Client: My target is an HTH marR-type domain-containing protein: MEQKKIAQLIQRYADVYLMLEKKVSSMITEKLDKELTLDQYYSLRYINLHPGCTSTDLANVCNVNKSAVTSMTNRLFTKNYIVREHDQADRRNVHLYVTPEGKDVVSRMEKQLQGLVRSYFEKLEEKEMESFIQTYEKIYQVIIEEEAQSTNESNHKG

The starting design is a 73-residue minibinder: SEELEKVKKMIEFEPYKSPSEAMKFVQNTDDKKELIELAKQVFDQIKKSGDSFFVFRLLFLVLFILLQIFKLS

Predicted complex (target, then binder):
């Protein structure tokens, strides 16, 4: 593949990707922002999967500062999506749990996100989907072969 | 690099922002070996993750990483 064509493909892909991210963000804001933002959803989902986790655990997982996590968990608490329990041994340790209302909103948003993904693939013809999967499999093989060639070149020159 | 390790950690633990942050890293990197390493991390996450929305975004990211590897080749 020529370098000029590759550069054009990269530019086209970057443009489509940015428009797709904006569209997804807009759909989430319009439809789902009335209940949860996407970062609130992933935080609540983490707590649901790890009952009893702390704000520190959540900050580490999300790679954000403690202030951002505190603000977000306060919003979840105000909406009655989580409860806070102080550790009896150390009251400074606050453990987080999802309420039944929180579990319900996580389930609804998960279904909406799955539906979004499904709607994108449903607009493709079967041949287009098969070509996409075949391209994905080729990408995997190219990367594995590039790694193997890089290792062999180092050994041969050594 | 330090930036590569930060992005790899985000891909493993932060499913909301990490695809976009990885995209920025890929656009600003001219090191083919780092791109291969990131692609391996992304493929590992695609296999492990039960989050279909995150996986969907990662599939587009891996295609972009490949195109950048080809550009540098």
């Amino acid at each position: 593949m020529e370098q000029k064509k590759i550069a054009q493909l990269i530019q086209r892909y970057a443009d489509v990707y940015l428009m797709l991210e904006k569209k997804v963000s807009s759909m989430i804001t319009e439809k789902l922002d009335k209940e949860l933002t996407l970062d609130q959803y992933y935080s609540l989902r983490y707590i649901n999967l790890h009952p009893g986790c702390t704000s520190t655990d959540l900050a580490n997982v999300c790679n954000v500062n403690k202030s951002a996590v505190t603000s977000m968990t306060n919003r979840l608490f105000t909406k009655n999506y989580i409860v806070r329990e102080h550790d009896q041994a150390d009251r400074r340790n606050v453990h987080l749990y999802v309420t039944p209302e929180g579990k319900d909103v996580v389930s609804r948003m998960e279904k909406q996100l799955q539906g979004l993904v499904r709607s994108y693939f449903e607009k493709l013809e079967e041949k287009e989907m098969e070509s996409f999967i075949q391209t994905y499999e080729k990408i995997y093989q190219v990367i594995i072969e590039e790694e193997a060639q890089s290792t062999n070149e180092s050994n041969h020159k050594g | 690099s330090e930036e590569l390790e930060k992005v790899k950690k985000m891909i493993e633990f932060e499913p909301y922002k990490s695809p976009s942050e990885a995209m920025k890293f890929v656009q600003n990197t001219d090191d083919k070996k780092e791109l291969i390493e990131l692609a391996k991390q992304v493929f590992d996450q695609i296999k492990k993750s039960g989050d279909s929305f995150f996986v969907f975004r990662l599939l587009f990211l891996v295609l972009f990483i490949l195109l950048q590897i080809f550009k540098l080749s």

Where do they meet?

Consultant: On a mostly helical site. Binder helix 4 lies along hydrophobic target residues including Ile10, Tyr13, Val117 and Tyr136. Binder helix 3 reaches the target's Ile143 and Glu147, and two loops meet its Tyr42. All structures and outcomes here are computed predictions, unconfirmed by measurement.

Client: What would you expect from isoleucine in place of Leu59?

Consultant: Expect roughly unchanged binding. This helix 4 residue keeps target Phe132 but loses Tyr136, while new contacts elsewhere may compensate. The parent, meaning the best design so far, stays the same.

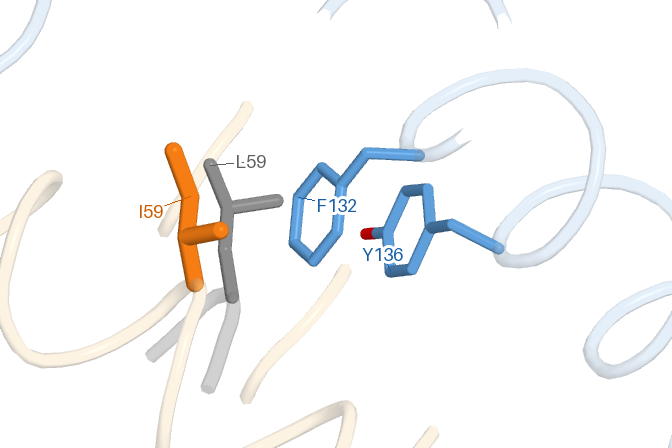
Isoleucine (orange) in place of Leu59 (gray), with target Phe132 and Tyr136 (blue). Throughout, dashed lines are the polar contacts of just the one model drawn; the discussion ignores those that don't recur across predictions.

Client: Would threonine in place of Pro15 mature affinity?

Consultant: No, predicted affinity stays flat. This loop residue trades target Tyr42 for Val61, and binder Asp51 gains a salt bridge to target Arg45, without evident net benefit. Proline stays.

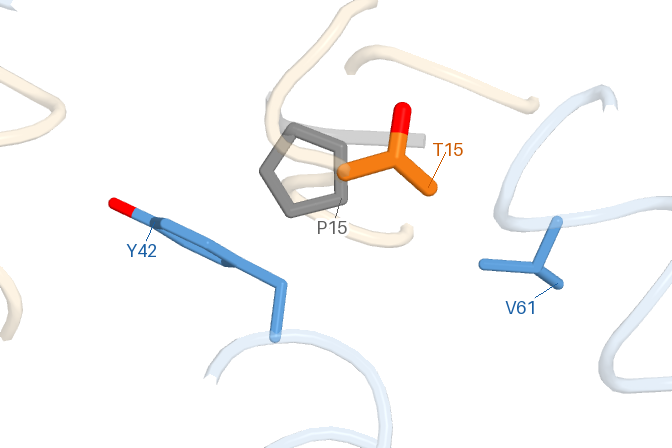
Threonine in place of Pro15, with target Tyr42 and Val61.

Client: Which way does binding move with arginine in place of both Lys32 and Phe56, leucine in place of Arg57 and glutamine in place of Lys71?

Consultant: Downward, in the prediction, with no reliable bound arrangement. In the parent, Phe56 sits against target Val117, Tyr120 and Phe121, and Arg57 pairs with target Glu21. Burying a charge and removing that salt bridge could both hurt.

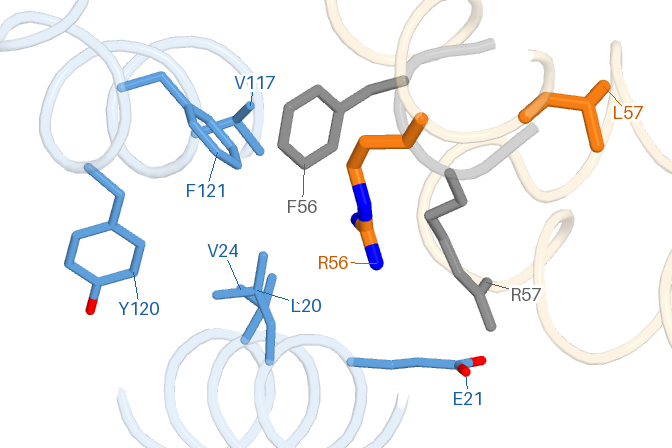
Arginine in place of Phe56 and leucine in place of Arg57, with target Glu21, Val117, Tyr120 and Phe121.

Client: Briefly, how do tyrosine in place of Phe53 and phenylalanine in place of Leu63 change binding?

Consultant: They boost predicted binding. On helix 4, Tyr53 keeps target Val24 and Val117 and exchanges Leu113 for Ile28 and Tyr42. Phe63 adds target Thr135 and Tyr136 to Tyr13 and Ile139. The larger side chains probably fill the site better, though their shares are unknown. This variant becomes the parent.

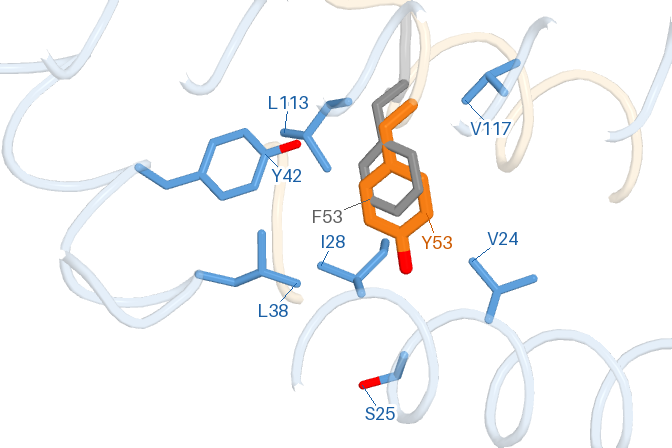
Tyrosine in place of Phe53, with target Val24, Ile28, Tyr42 and Val117.

Client: Is binding tighter or looser with alanine in place of Phe43, tyrosine in place of Phe54, phenylalanine in place of Leu61 and lysine in place of Phe64?

Consultant: Far looser, as modelled, and no convincing complex emerges. The parent's Phe43 covers target Ile139 and Tyr140, and its Phe64 covers Ile10, Tyr13 and Ala14. Losing both rings is a plausible cause, since the other two positions only graze the target.

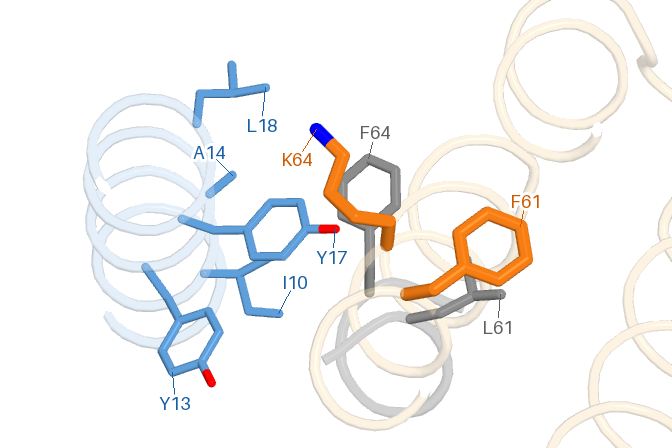
Lysine in place of Phe64 and phenylalanine in place of Leu61, with target Ile10, Tyr13 and Ala14.

Client: Would leucine in place of Pro19, arginine in place of Tyr53, serine in place of Leu59 and alanine in place of Val62 raise or lower binding?

Consultant: Lower it sharply, the prediction says, leaving the binder's placement uncertain. Arginine brings charge to a position lined by target Val24, Ile28 and Val117, while serine and alanine shrink side chains that rested on target Tyr136. Either could undermine the hydrophobic packing.

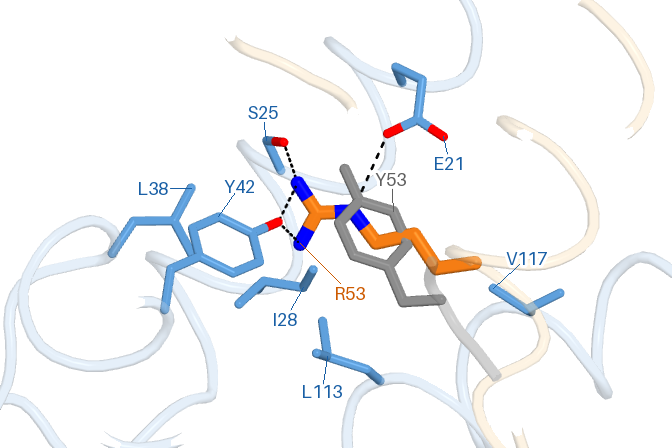
Arginine in place of Tyr53, with target Ile28, Tyr42 and Val117.

Client: What would you expect from asparagine in place of Asp51?

Consultant: Expect much weaker binding, with no dependable model of the complex. In the parent, this loop aspartate hydrogen-bonds to target Tyr42. Asparagine is similar in size but neutral, so the charged carboxylate, a stronger hydrogen-bond acceptor, seems to matter.

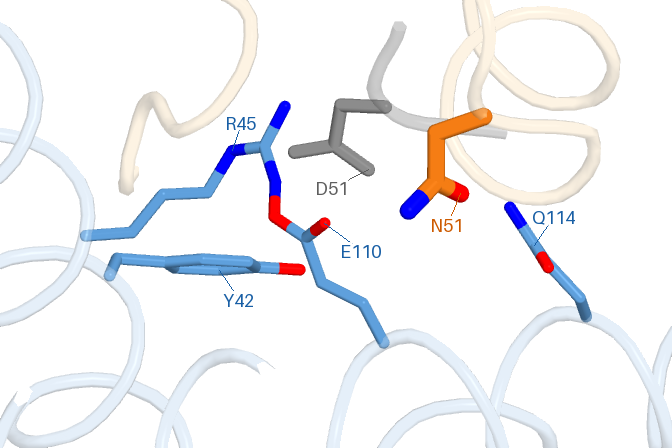
Asparagine in place of Asp51, with target Tyr42 and Arg45.

Client: Is aspartate in place of Glu14 an affinity-maturing mutation?

Consultant: No, it severely erodes predicted affinity, and the binder cannot be placed with confidence. The parent's loop glutamate lies against target Val61 and Cys62. Aspartate keeps the charge but is one carbon shorter, suggesting that reach or loop shape matters.

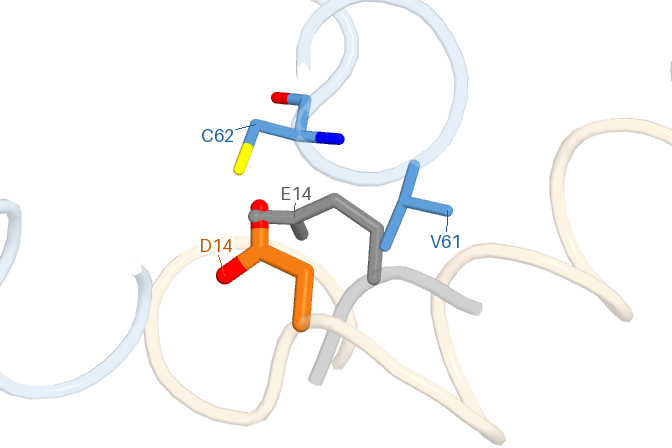
Aspartate in place of Glu14, with target Val61 and Cys62.

Client: Which direction does binding take with tryptophan in place of Phe43 and valine in place of Leu67?

Consultant: Downward: modelled binding deteriorates. On helix 3, tryptophan keeps target Tyr140 but shifts from Ile139 to Tyr136 and Glu137. Valine retains target Ile10 but misses Tyr13, which binder Phe64 also loses. Thinner packing there may contribute.

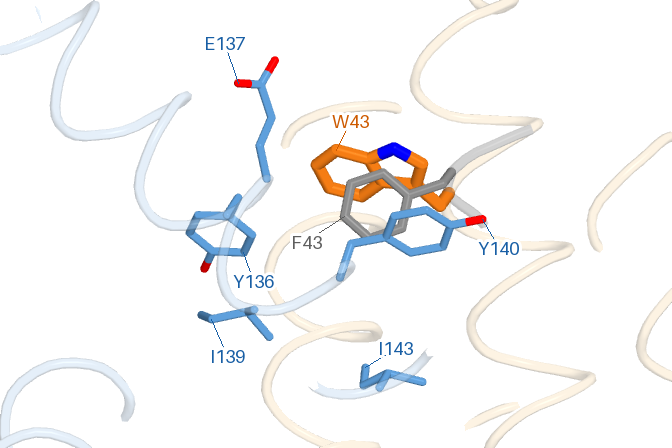
Tryptophan in place of Phe43, with target Tyr136, Glu137, Ile139 and Tyr140.

Client: How does binding change with threonine in place of Asp51, phenylalanine in place of Leu59, tyrosine in place of Phe60 and glutamate in place of Leu61?

Consultant: It is predicted to erode greatly, with no trustworthy bound structure. The Asp51 carboxylate is lost again, which might suffice. Larger residues could also crowd target Tyr136, where Leu59 sat, and Tyr13, Tyr17 and Leu20, where Phe60 sat.

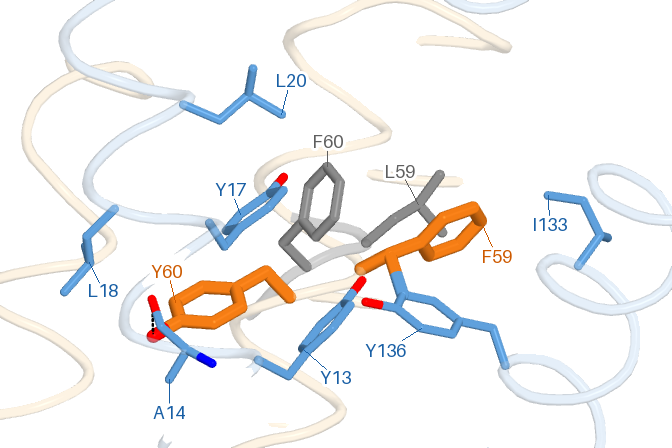
Tyrosine in place of Phe60 and phenylalanine in place of Leu59, with target Tyr13, Tyr17, Leu20 and Tyr136.

Client: Is the variant tighter or looser with aspartate in place of Ser20, phenylalanine in place of Tyr53, leucine in place of Phe63 and lysine in place of Gln68?

Consultant: Looser, by prediction. On helix 2, serine's hydrogen bond to target Glu21 gives way to a likely repulsion between acids. Leu63 loses target Thr135 and Ile139, and Lys68 only brushes target Ile10, although Phe53 keeps the tyrosine's partners.

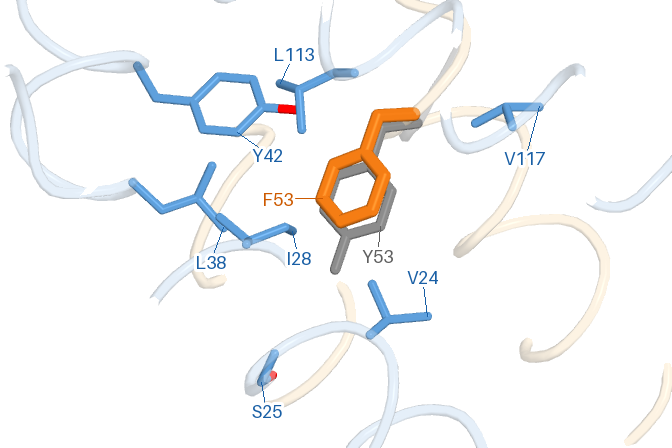
Phenylalanine in place of Tyr53, with target Val24, Ile28, Tyr42 and Leu113.

Client: Would tyrosine in place of Lys71 raise or lower binding?

Consultant: Raise it, according to the prediction. Near the end of helix 4, tyrosine preserves the backbone hydrogen bond to target Gln3 and the contacts with Ile6 and Ile10, and now also leans on Gln3. A broad ring probably covers this patch better, though distant contacts shift too. This is the new parent.

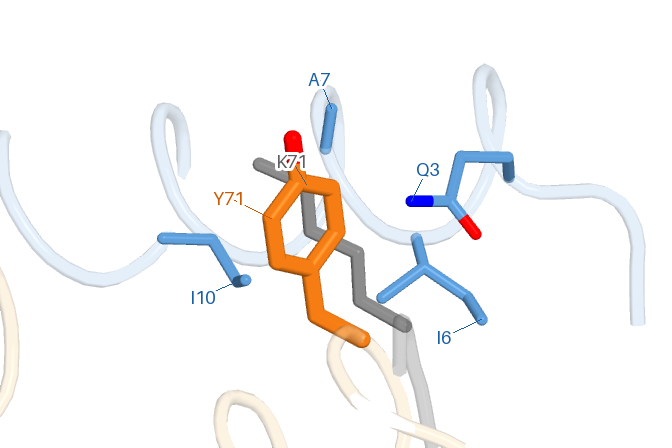
Tyrosine in place of Lys71, with target Gln3, Ile6 and Ile10.

Client: What would you expect from lysine in place of each of Glu21, Phe63 and Tyr71, plus phenylalanine in place of Tyr53?

Consultant: Expect far weaker binding. Lys63 hydrogen-bonds to target Tyr13 but loses Thr135 and Ile139, and its charge probably suits these oily surroundings poorly. Lys71 gives up target Ile6, and Phe53 gives up Ile28 and Val117. Binder position 21 scarcely meets the target either way.

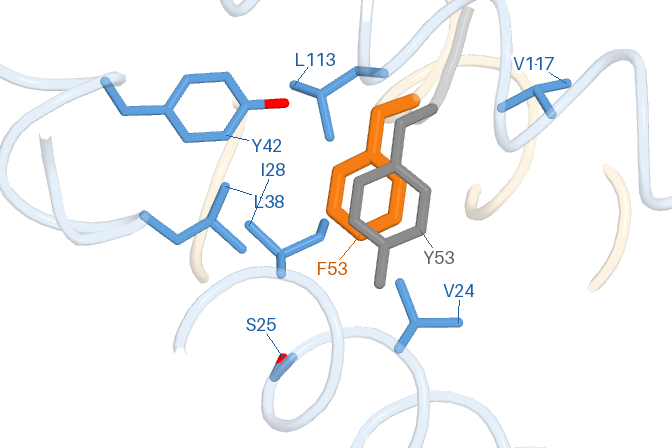
Phenylalanine in place of Tyr53, with target Val24, Ile28, Tyr42 and Val117.

Client: Would valine in place of Pro15, tyrosine in place of both Lys24 and Leu66, and leucine in place of Gln68 mature affinity?

Consultant: Yes, computed affinity improves. Leu68 settles against target Ile10, which glutamine only skimmed, a plausible hydrophobic gain. Val15 keeps target Val61 and Cys62, Tyr66 keeps Ile139 and Val142, and binder position 24 still makes no lasting contact. No single mutation can take the credit, and all four enter the parent.

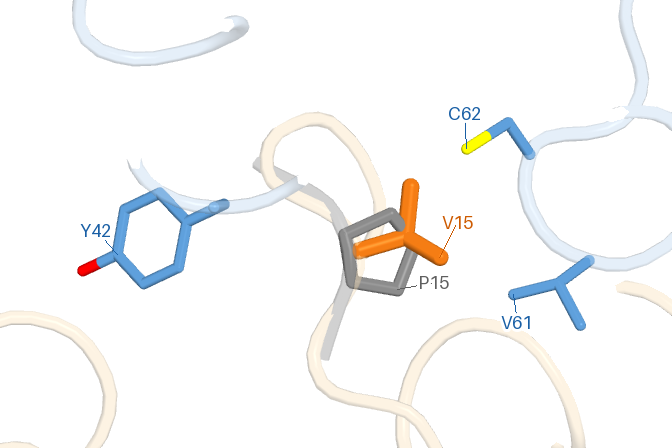
Valine in place of Pro15, with target Tyr42, Val61 and Cys62.

Client: Which way does binding go with phenylalanine in place of Tyr53 and leucine in place of Phe63?

Consultant: Downward, as predicted. Phe53 loses target Ile28, while Leu63 keeps only target Tyr13, releasing Phe132, Thr135, Tyr136 and Ile139. This reversal supports keeping the larger pair, without separating their effects.

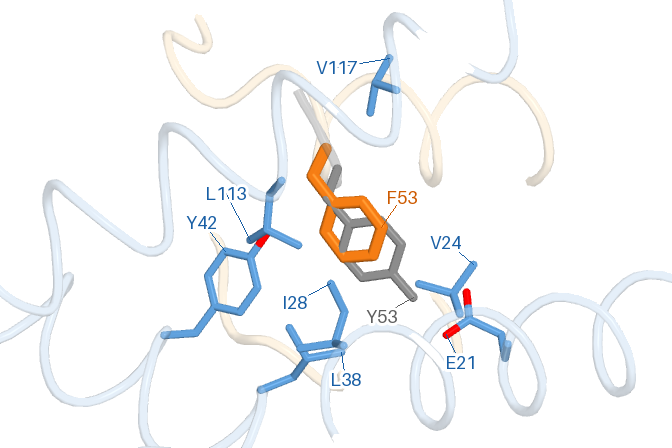
Phenylalanine in place of Tyr53, with target Val24, Ile28, Leu38 and Tyr42.

Client: How does binding change with tyrosine in place of both Phe13 and Phe43, proline in place of Lys32 and valine in place of Tyr66?

Consultant: Modelled binding erodes badly. Proline removes the salt bridge to target Glu146 and may disturb helix 3. Tyr43 loses target Ile139 and Ile143, and Val66 trades target Val142 for Ile143. Binder Tyr13 keeps the old contacts, so the other mutations look likelier causes.

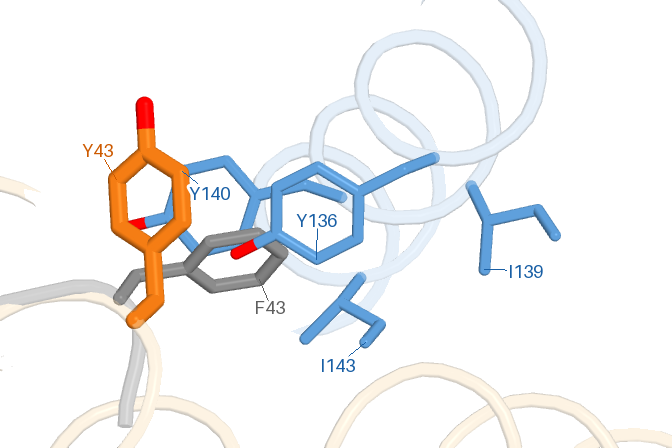
Tyrosine in place of Phe43, with target Tyr136, Ile139, Tyr140 and Ile143.

Client: Which design is best overall?

Consultant: The one carrying Val15, Tyr24, Tyr53, Phe63, Tyr66, Leu68 and Tyr71. It is predicted to bind far better than the start, with a confidently modelled interface: SEELEKVKKMIEFEVYKSPSEAMYFVQNTDDKKELIELAKQVFDQIKKSGDSYFVFRLLFLVFFIYLLIFYLS

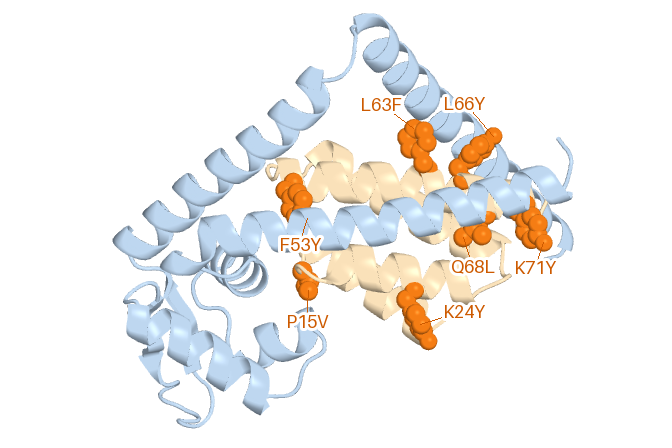
The final complex, with the target pale blue, the binder pale orange and side chains that differ from the start as orange spheres.

Client: So what does this target want from a binder?

Consultant: The predictions favor large hydrophobic and aromatic side chains along helix 4. Tyr53, against target Val24 and Ile28, and Phe63, between target Tyr13 and Ile139, are supported as a pair. Tyr71, over target Gln3, Ile6 and Ile10, is supported on its own. Binder Phe43, Phe56, Phe60, Phe64 and Leu68 extend that surface, although their evidence comes from combined mutations.

In the binder's loops, the predictions favor precisely Glu14 and Asp51, which both end up paired with target Arg45; even close substitutes fare badly. Binder Lys32 and Arg57 supply salt bridges to target Glu146 and Glu21 that look worth keeping. The predictions disfavor variants that put charge into the hydrophobic face, shrink its side chains or set an acid beside target Glu21. Extra bulk is no guarantee either, since variants enlarging Phe43 or Phe60 also lose ground.